The nanobody covered a largely helical surface of the plasmid stabilization protein from Nitrospirota, where nonpolar side chains lay beside serines and acidic residues. All structures and effects described here were predicted, and none rests on a binding measurement.

Target sequence: MLKLKLEKSFVRKISKIIKHSSAIEDKLSKTFNLLQQDPFNPLLKTHPLAGFLKGLYSCSLTHNIRIVFKLNNDIVHLVNIGTHDEVYKKIL

Starting nanobody: QLQLVESGGGLVQAGGSLRLSCTASGSAQFMGWFRQGPGKEREFVAYINTSDGSTYYADSVKGRFTISRDNAKNTLYLQMNSLKSEDTAVYYCAASKLSPDLWRVWGKGTRVTVSS

A model of the two together, with the target as the first chain:
Amino acid sequence: MLKLKLEKSFVRKISKIIKHSSAIEDKLSKTFNLLQQDPFNPLLKTHPLAGFLKGLYSCSLTHNIRIVFKLNNDIVHLVNIGTHDEVYKKIL
Amino acid sequence: QLQLVESGGGLVQAGGSLRLSCTASGSAQFMGWFRQGPGKEREFVAYINTSDGSTYYADSVKGRFTISRDNAKNTLYLQMNSLKSEDTAVYYCAASKLSPDLWRVWGKGTRVTVSS
């Protein structure tokens, strides 16, 4: 299984998102398990990003929320989360 | 939803031992112990990754405290040996579904007093 590394900015964003939703927290937990098993599992709908986001990937959390990550060896770095428009803006 | 209940706190002489228990109403990826001494901020003590059994300790307790878990009973333990007066604190069980940097579920705590 791959290791997950949650960047500090990612932790801040998910803490806000899950503050009022245990359902989203449960979906995150399941998605993290899938990412550790295989980041390219069809259920994740993973695709590479382009432009200034080249080298990163996007996978699906819900129909309108995506997770942005980077792969380095055996580590999945979780970088950003949000709607399509939010994750294509500035990552910082 | 997920509830944590600590037990096993009490008064103990320095050099003694005490075992804390934490019963959980469900599962979590990470379970751990924190403590808050008089007039101090809450501090990390130890955690366990429940998926692979790996353990992590604060430097102040390494070699003296052991965290463990009974998978069948959903019970977390903290074996505390060679207790010192600075170990006096309220000890809190905590759980996290997502990350050891994000502890969302907390017990009410159990008091440990180490007398000289």
């Amino acid at each position: 299984m791959l290791k997950l590394k949650l960047e500090k900015s990612f932790v801040r964003k998910i803490s806000k998102i899950i503050k009022h939703s245990s359902a989203i927290e449960d979906k995150l937990s399941k998605t993290f398990n899938l990412l550790q098993q295989d980041p390219f599992n069809p259920l994740l709908k993973t695709h590479p990003l382009a432009g200034f986001l080249k080298g990163l990937y996007s996978c699906s959390l819900t129909h309108n929320i995506r997770i942005v990550f980077k792969l380095n060896n055996d580590i999945v770095h979780l970088v950003n989360i949000g709607t399509h428009d939010e994750v294509y803006k500035k990552i910082l | 939803q997920l509830q944590l209940v600590e037990s096993g706190g009490g008064l103990v002489q320095a050099g003694g031992s005490l075992r804390l228990s934490c019963t959980a109403s469900g599962s979590a990826q990470f379970m751990g112990w924190f403590r808050q001494g008089p007039g101090k901020e809450r501090e990390f003590v130890a955690y366990i990754n429940t998926s692979d059994g790996s353990t992590y300790y604060a430097d102040s307790v390494k070699g003296r405290f052991t965290i463990s878990r009974d998978n069948a009973k959903n019970t977390l333990y903290l074996q505390m040996n060679s207790l010192k007066s600075e170990d006096t604190a309220v000890y809190y069980c905590a759980a996290s579904k997502l990350s050891p940097d994000l502890w969302r579920v907390w017990g009410k705590g159990t008091r440990v007093t180490v007398s000289s």

Residues are numbered sequentially along each chain, not by an antibody scheme. Each variant carried one replacement and was compared with the reference, the best design up to that point, beginning with the starting nanobody.

## Variant 1: K97→N

Binder K97, which lay against target E25 and formed a salt bridge with target D26, was replaced by asparagine. The change was predicted to impair binding severely. No reliable complex could be modelled, but a short, neutral amide probably could not stand in for a long, positive side chain beside these acids.

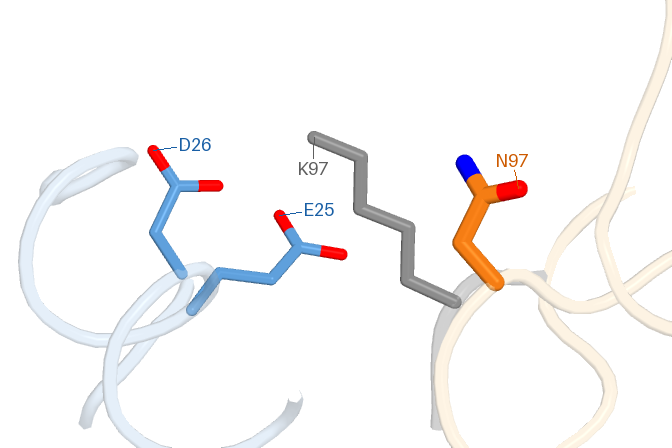
K97→N beside target E25 and D26, with the old side chain in gray, the new one in orange and target residues in blue. The close-ups each come from a single predicted structure, whose polar contacts are dashed; the text follows the consensus of the predictions, so the two can differ.

## Variant 2: S99→W

Tryptophan took the place of binder S99, which only grazed target L6. The calculation strongly disfavored this variant and gave it no dependable placement. A residue with little contact need not have free space around it, and the indole ring may simply have been too large.

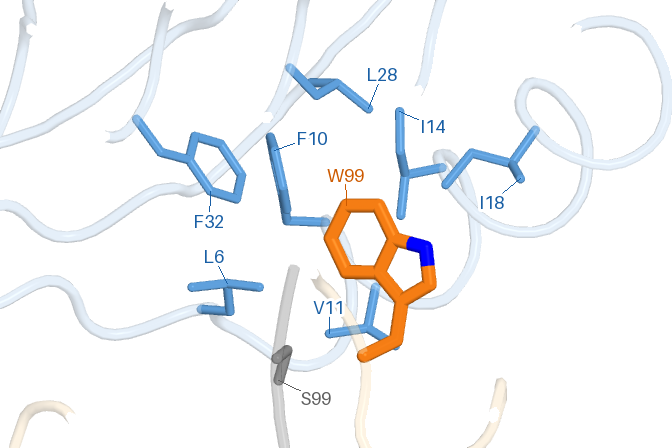
S99→W among target residues including L6, V11, I14 and F32.

## Variant 3: L102→H

Binder L102 packed against target V11, I14 and S15 and was exchanged for histidine. A large loss of affinity was expected. The binding mode became uncertain, so new contacts could not be assigned; a polar ring was plausibly a poor match for this mostly aliphatic helix face.

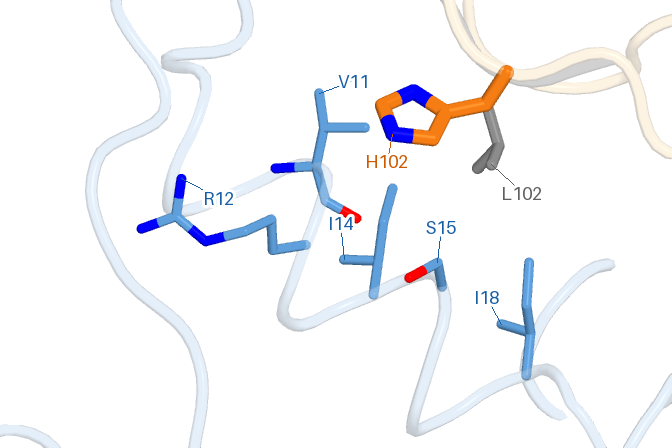
L102→H laid onto the reference pose, near target V11, I14, S15 and I18.

## Variant 4: L98→V

Binder L98, in contact with target E25, L28, S29 and F32, was shortened to valine. This replacement was computed to be favorable, and the variant became the reference.

V98 packed against target I14, L28, S29 and F32, and the nanobody shifted. Binder F30 now met target L6, while binder N49 and S51 hydrogen-bonded to the backbone of target L4, in a strand. In exchange, binder K97, L102 and R104 lost their packing on target E25, I14 and I18, respectively. The smaller side chain may have let the nanobody settle where it could reach both helices and strand.

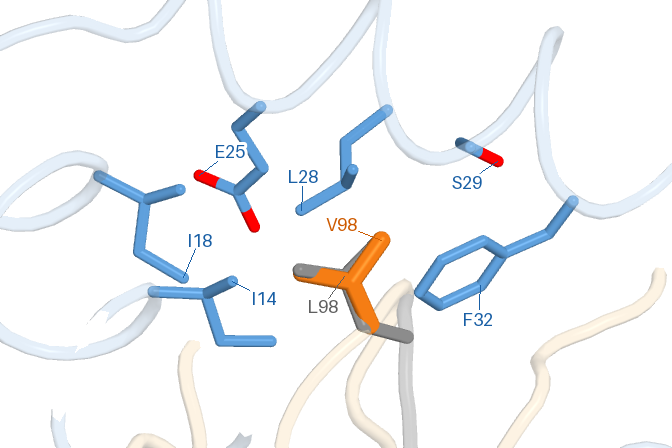
L98→V among target I14, I18, E25, L28, S29 and F32.

## Variant 5: D52→T

In the new reference, binder D52 rested against target K3. Its replacement by threonine was predicted to destabilize the complex greatly. T52 found no stable partner, and the pose moved: binder L102 gained packing on target V11, I14 and S15, but binder F30, N49 and S51 lost their strand contacts. The short, branched side chain seemed unable to hold this edge of the interface.

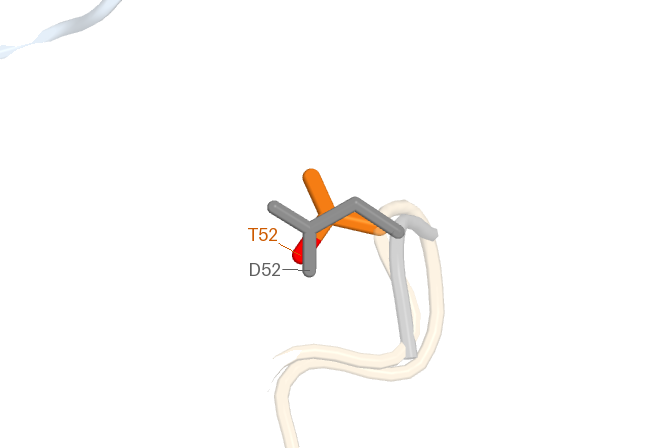
D52→T with the old binder laid onto the new pose, and no target residue near enough to draw.

## Variant 6: S99→G

Binder S99, which now packed against target I14 and hydrogen-bonded to target S15, was changed to glycine. The calculation disfavored the change. G99 only brushed target I14. Binder D101 picked up a hydrogen bond to target S15 and binder V98 reached target E25, but binder N49, D52 and K97 lost their links to target L4, K3 and D26, respectively. Serine probably helped to position the loop, which glycine would leave more flexible.

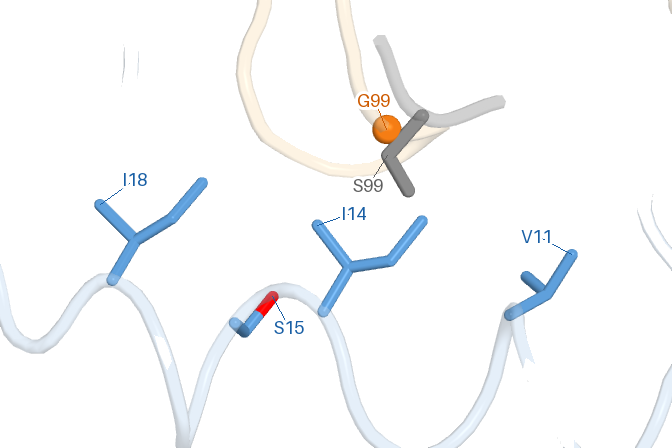
S99→G near target V11, I14, S15 and I18.

## Variant 7: V98→G

Glycine replaced binder V98, removing the side chain that touched target I14, L28, S29 and F32. Predicted binding was essentially unchanged, and the reference kept valine. G98 made only glancing contacts. Binder K97 gained packing on target E25, while binder R104 lost it and formed a hydrogen bond to the backbone of target K19. These adjustments may have offset the missing side chain, suggesting that filling this site mattered less than not crowding it.

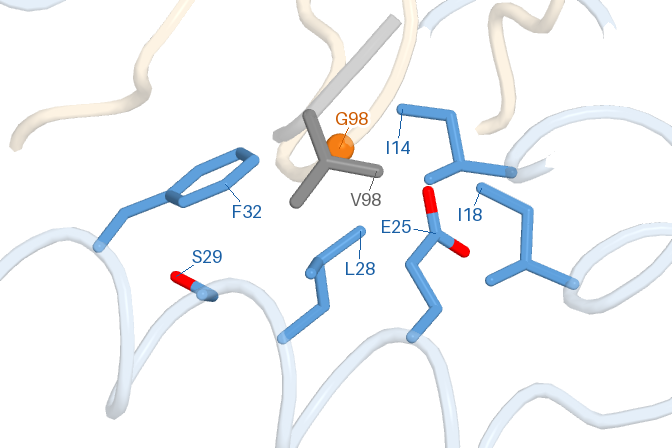
V98→G with target I14, I18, E25, L28, S29 and F32.

## Variant 8: S51→K

Binder S51, hydrogen-bonded to the backbone of target L4, was replaced by lysine. This was expected to reduce affinity. K51 bonded instead to target N33, in a shifted pose that added helix contacts through binder K97 and L102 but broke the strand contacts of binder F30, N49 and D52. Lysine was probably too long to sit against the strand as serine had.

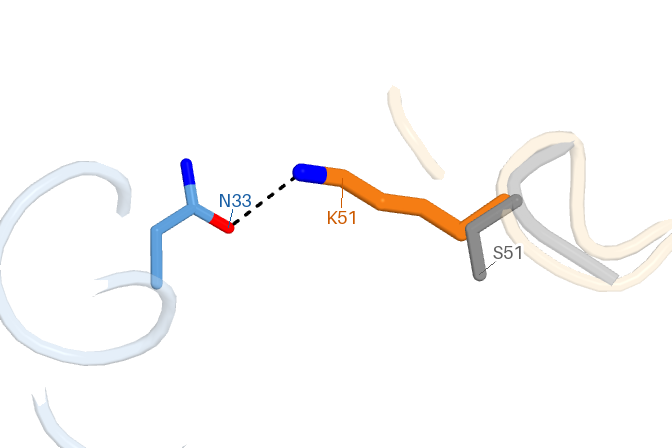
S51→K near target N33, with the old binder laid onto the new pose.

## Variant 9: S99→K

Lysine was next placed at binder position 99, where serine contacted target I14 and S15. The replacement was computed to be highly unfavorable, and no trustworthy pose emerged. A long, charged side chain would likely be hard to fit and to solvate against this largely nonpolar surface.

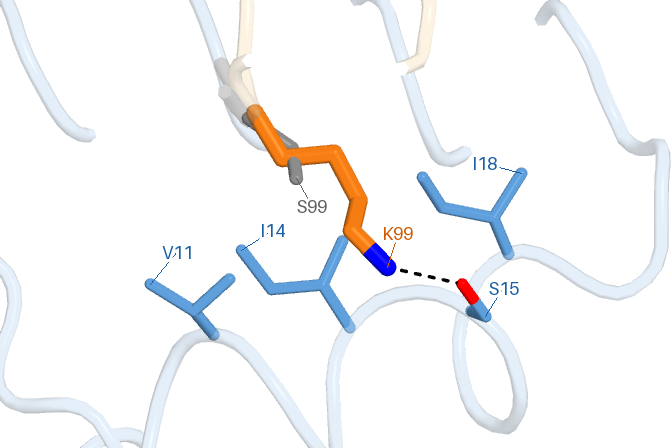
S99→K beside target V11, I14, S15 and I18.

## Variant 10: S51→W

Binder S51, the partner of the target L4 backbone, was enlarged to tryptophan. Binding was predicted to be greatly impaired. W51 itself packed against target L4, L6, F32 and Q36 and hydrogen-bonded to Q36, yet binder F30, N49 and D52 lost their hold on the strand. The ring apparently made its contacts at the expense of its neighbors, so a well-packed residue did not mean a better interface.

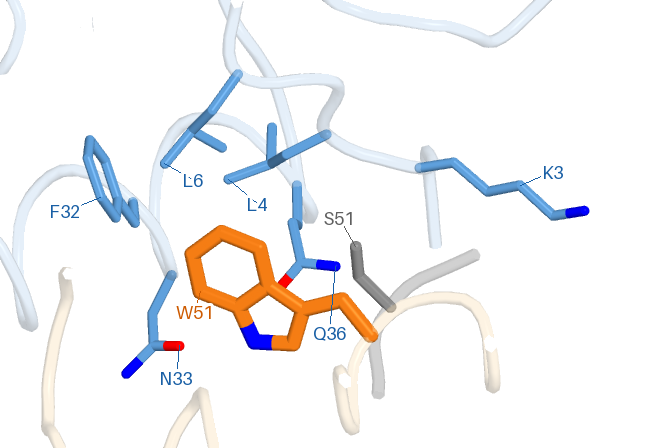
S51→W among target K3, L4, L6, F32, N33 and Q36.

## Variant 11: S51→D

Aspartate replaced the same binder serine opposite target L4. It was strongly disfavored by the calculation, which left the arrangement of the two proteins unresolved. Unlike a hydroxyl, a carboxylate cannot donate a hydrogen bond and is costly to remove from water. Together with lysine and tryptophan, it suggested that this position needed a small, neutral side chain.

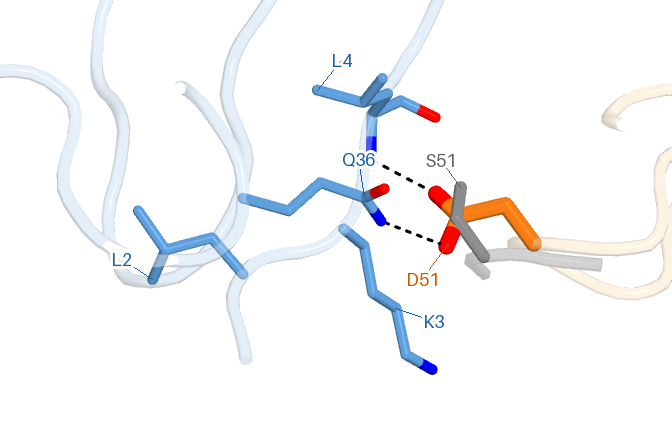
S51→D near target L2, K3, L4 and Q36.

## Variant 12: R104→G

Binder R104 packed against target E25, formed a salt bridge with it and hydrogen-bonded to the backbone of target I18. Replacing it with glycine was expected to reduce affinity sharply. The modelled complex was too uncertain to interpret, but the loss of arginine's charge and reach was a likely cause, perhaps along with added backbone freedom.

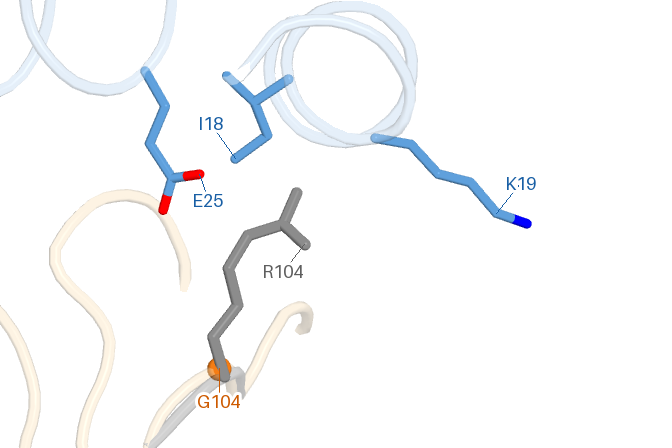
R104→G laid onto the reference pose, near target I18, K19 and E25.

## Variant 13: L102→V

Valine replaced binder L102, which in the reference lay against target I18. The change was predicted to improve binding and was carried forward alongside V98. V102 kept the contact with target I18 and added one with target S15. A compact aliphatic group seemed to suit this helix face better than the longer leucine or the polar histidine tried earlier.

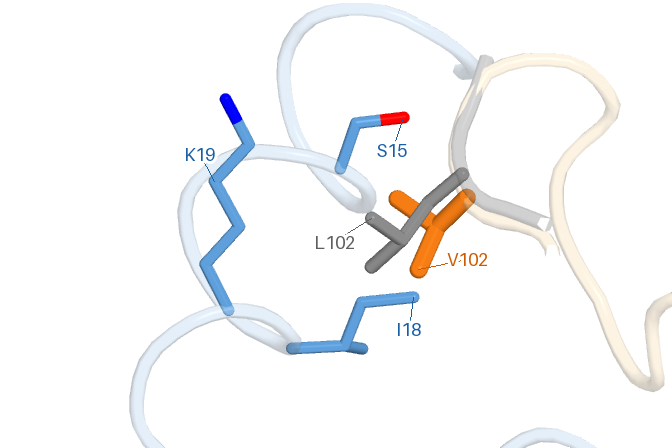
L102→V beside target S15, I18 and K19.

## Variant 14: S99→L

Binder S99, still touching target I14 and hydrogen-bonded to target S15, was exchanged for leucine. A large destabilization of the complex was predicted. L99 packed against target V11, I14, S15 and I18, and binder V98, D101 and R104 also gained helix contacts, but binder F30, N49 and S51 lost theirs with the strand. As with tryptophan and lysine, bulk at this position was the likely problem, here apparently levering the nanobody off the strand.

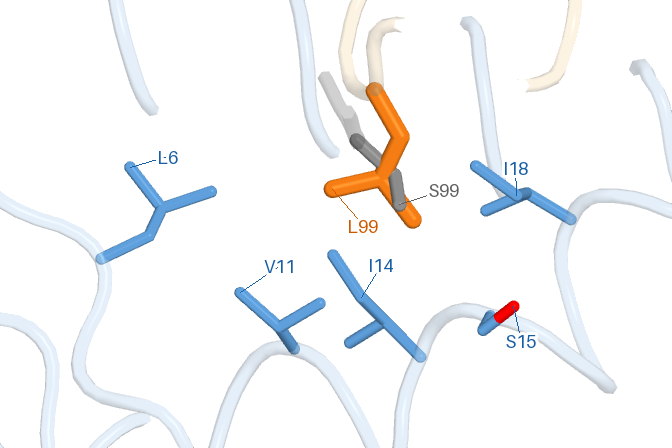
S99→L among target L6, V11, I14, S15 and I18.

## Variant 15: D101→G

Binder D101, in only marginal contact with target V11 and S15, was changed to glycine. The replacement was computed to be unfavorable. G101 skimmed the same residues, so the contacts did not explain the result; a looser loop was one possibility.

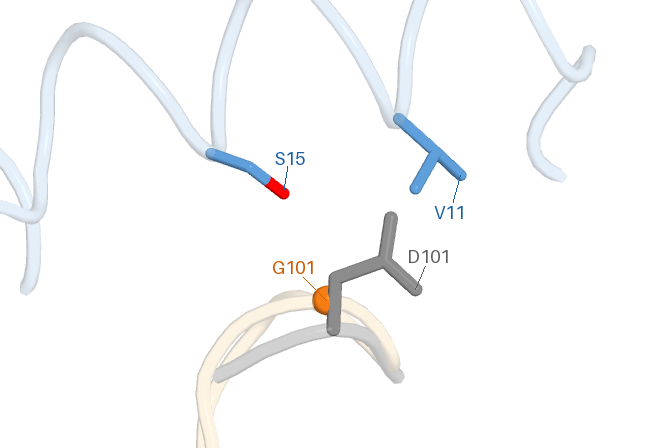
D101→G near target V11 and S15.

## Variant 16: V98→I

Isoleucine replaced binder V98, which in this reference sat among target I14, I18, L28, S29 and F32. The calculation disfavored it heavily and yielded no credible binding mode. Isoleucine is only one methylene group larger than valine, but since leucine had also ranked below valine and glycine was tolerated, a tight limit on size and shape was the simplest reading.

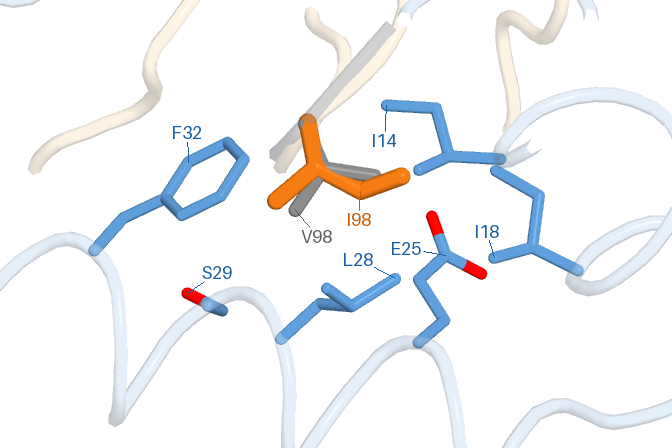
V98→I among target I14, I18, E25, L28, S29 and F32.

## Variant 17: D52→L

Binder D52, which leaned on target K3, was replaced by leucine. This was expected to enhance affinity, and the variant became the reference. L52 retained the contact with target K3 and extended to target K5 and I75. Although an acid might seem the natural partner for lysines, their long hydrocarbon stems can form a nonpolar patch with a neighboring isoleucine. Threonine had also removed the charge and fared poorly, so leucine's nonpolar reach was the more likely benefit.

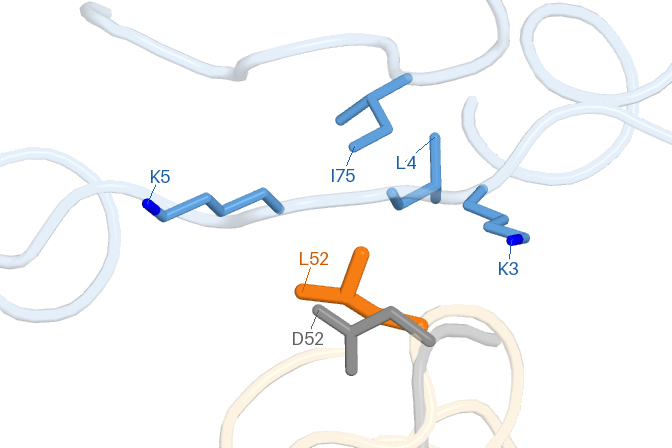
D52→L beside target K3, L4, K5 and I75.

## Variant 18: R104→G with L52 and V102

Glycine again replaced binder R104, which still engaged target E25 and the backbone of target I18. Once more, binding was predicted to be severely impaired, and the nanobody could not be placed with confidence. The gains at binder positions 52 and 102 apparently could not compensate for the missing arginine.

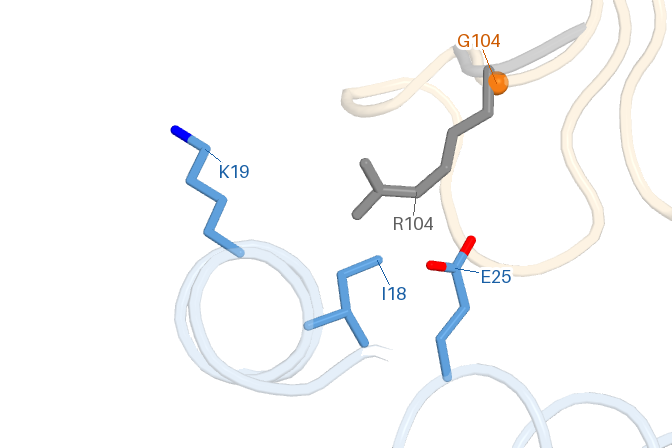
R104→G laid onto the reference pose, with target I18, K19 and E25.

## The final design and the preferences of the target

Variant 17 was the best design overall. It combined L98→V, L102→V and D52→L, was computed to be far more favorable than the start, and had a confidently predicted interface.

Final nanobody: QLQLVESGGGLVQAGGSLRLSCTASGSAQFMGWFRQGPGKEREFVAYINTSLGSTYYADSVKGRFTISRDNAKNTLYLQMNSLKSEDTAVYYCAASKVSPDVWRVWGKGTRVTVSS

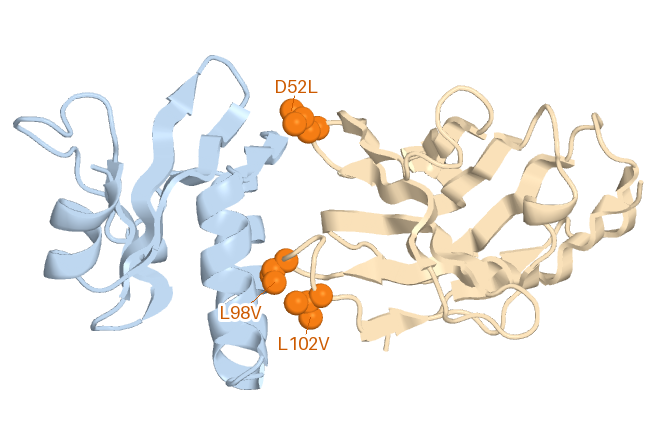
The final complex, with the target in pale blue, the binder in pale orange and the side chains that differ from the start as orange spheres.

The predictions favored a binder that engaged the target's helices and the adjacent strand together. Opposite the acidic target residues E25 and D26, they favored long, positive side chains, binder R104 and K97. On the nonpolar helix surface they favored compact ones: valine at binder position 102, nothing larger than valine at 98, and at 99 a serine able to hydrogen-bond to target S15. Aspartate was preferred to glycine at binder position 101.

Along the strand, the preferred arrangement had binder N49 and a small, neutral S51 bonded to the backbone of target L4, binder F30 against target L6, and a nonpolar leucine at binder position 52 across target K3, K5 and I75. The calculation disfavored removing either positive anchor, adding bulk or charge at binder positions 51 and 99, enlarging 98, and placing histidine at 102 or threonine at 52. Variants that gained local contacts while giving up strand contacts were consistently predicted to bind less well.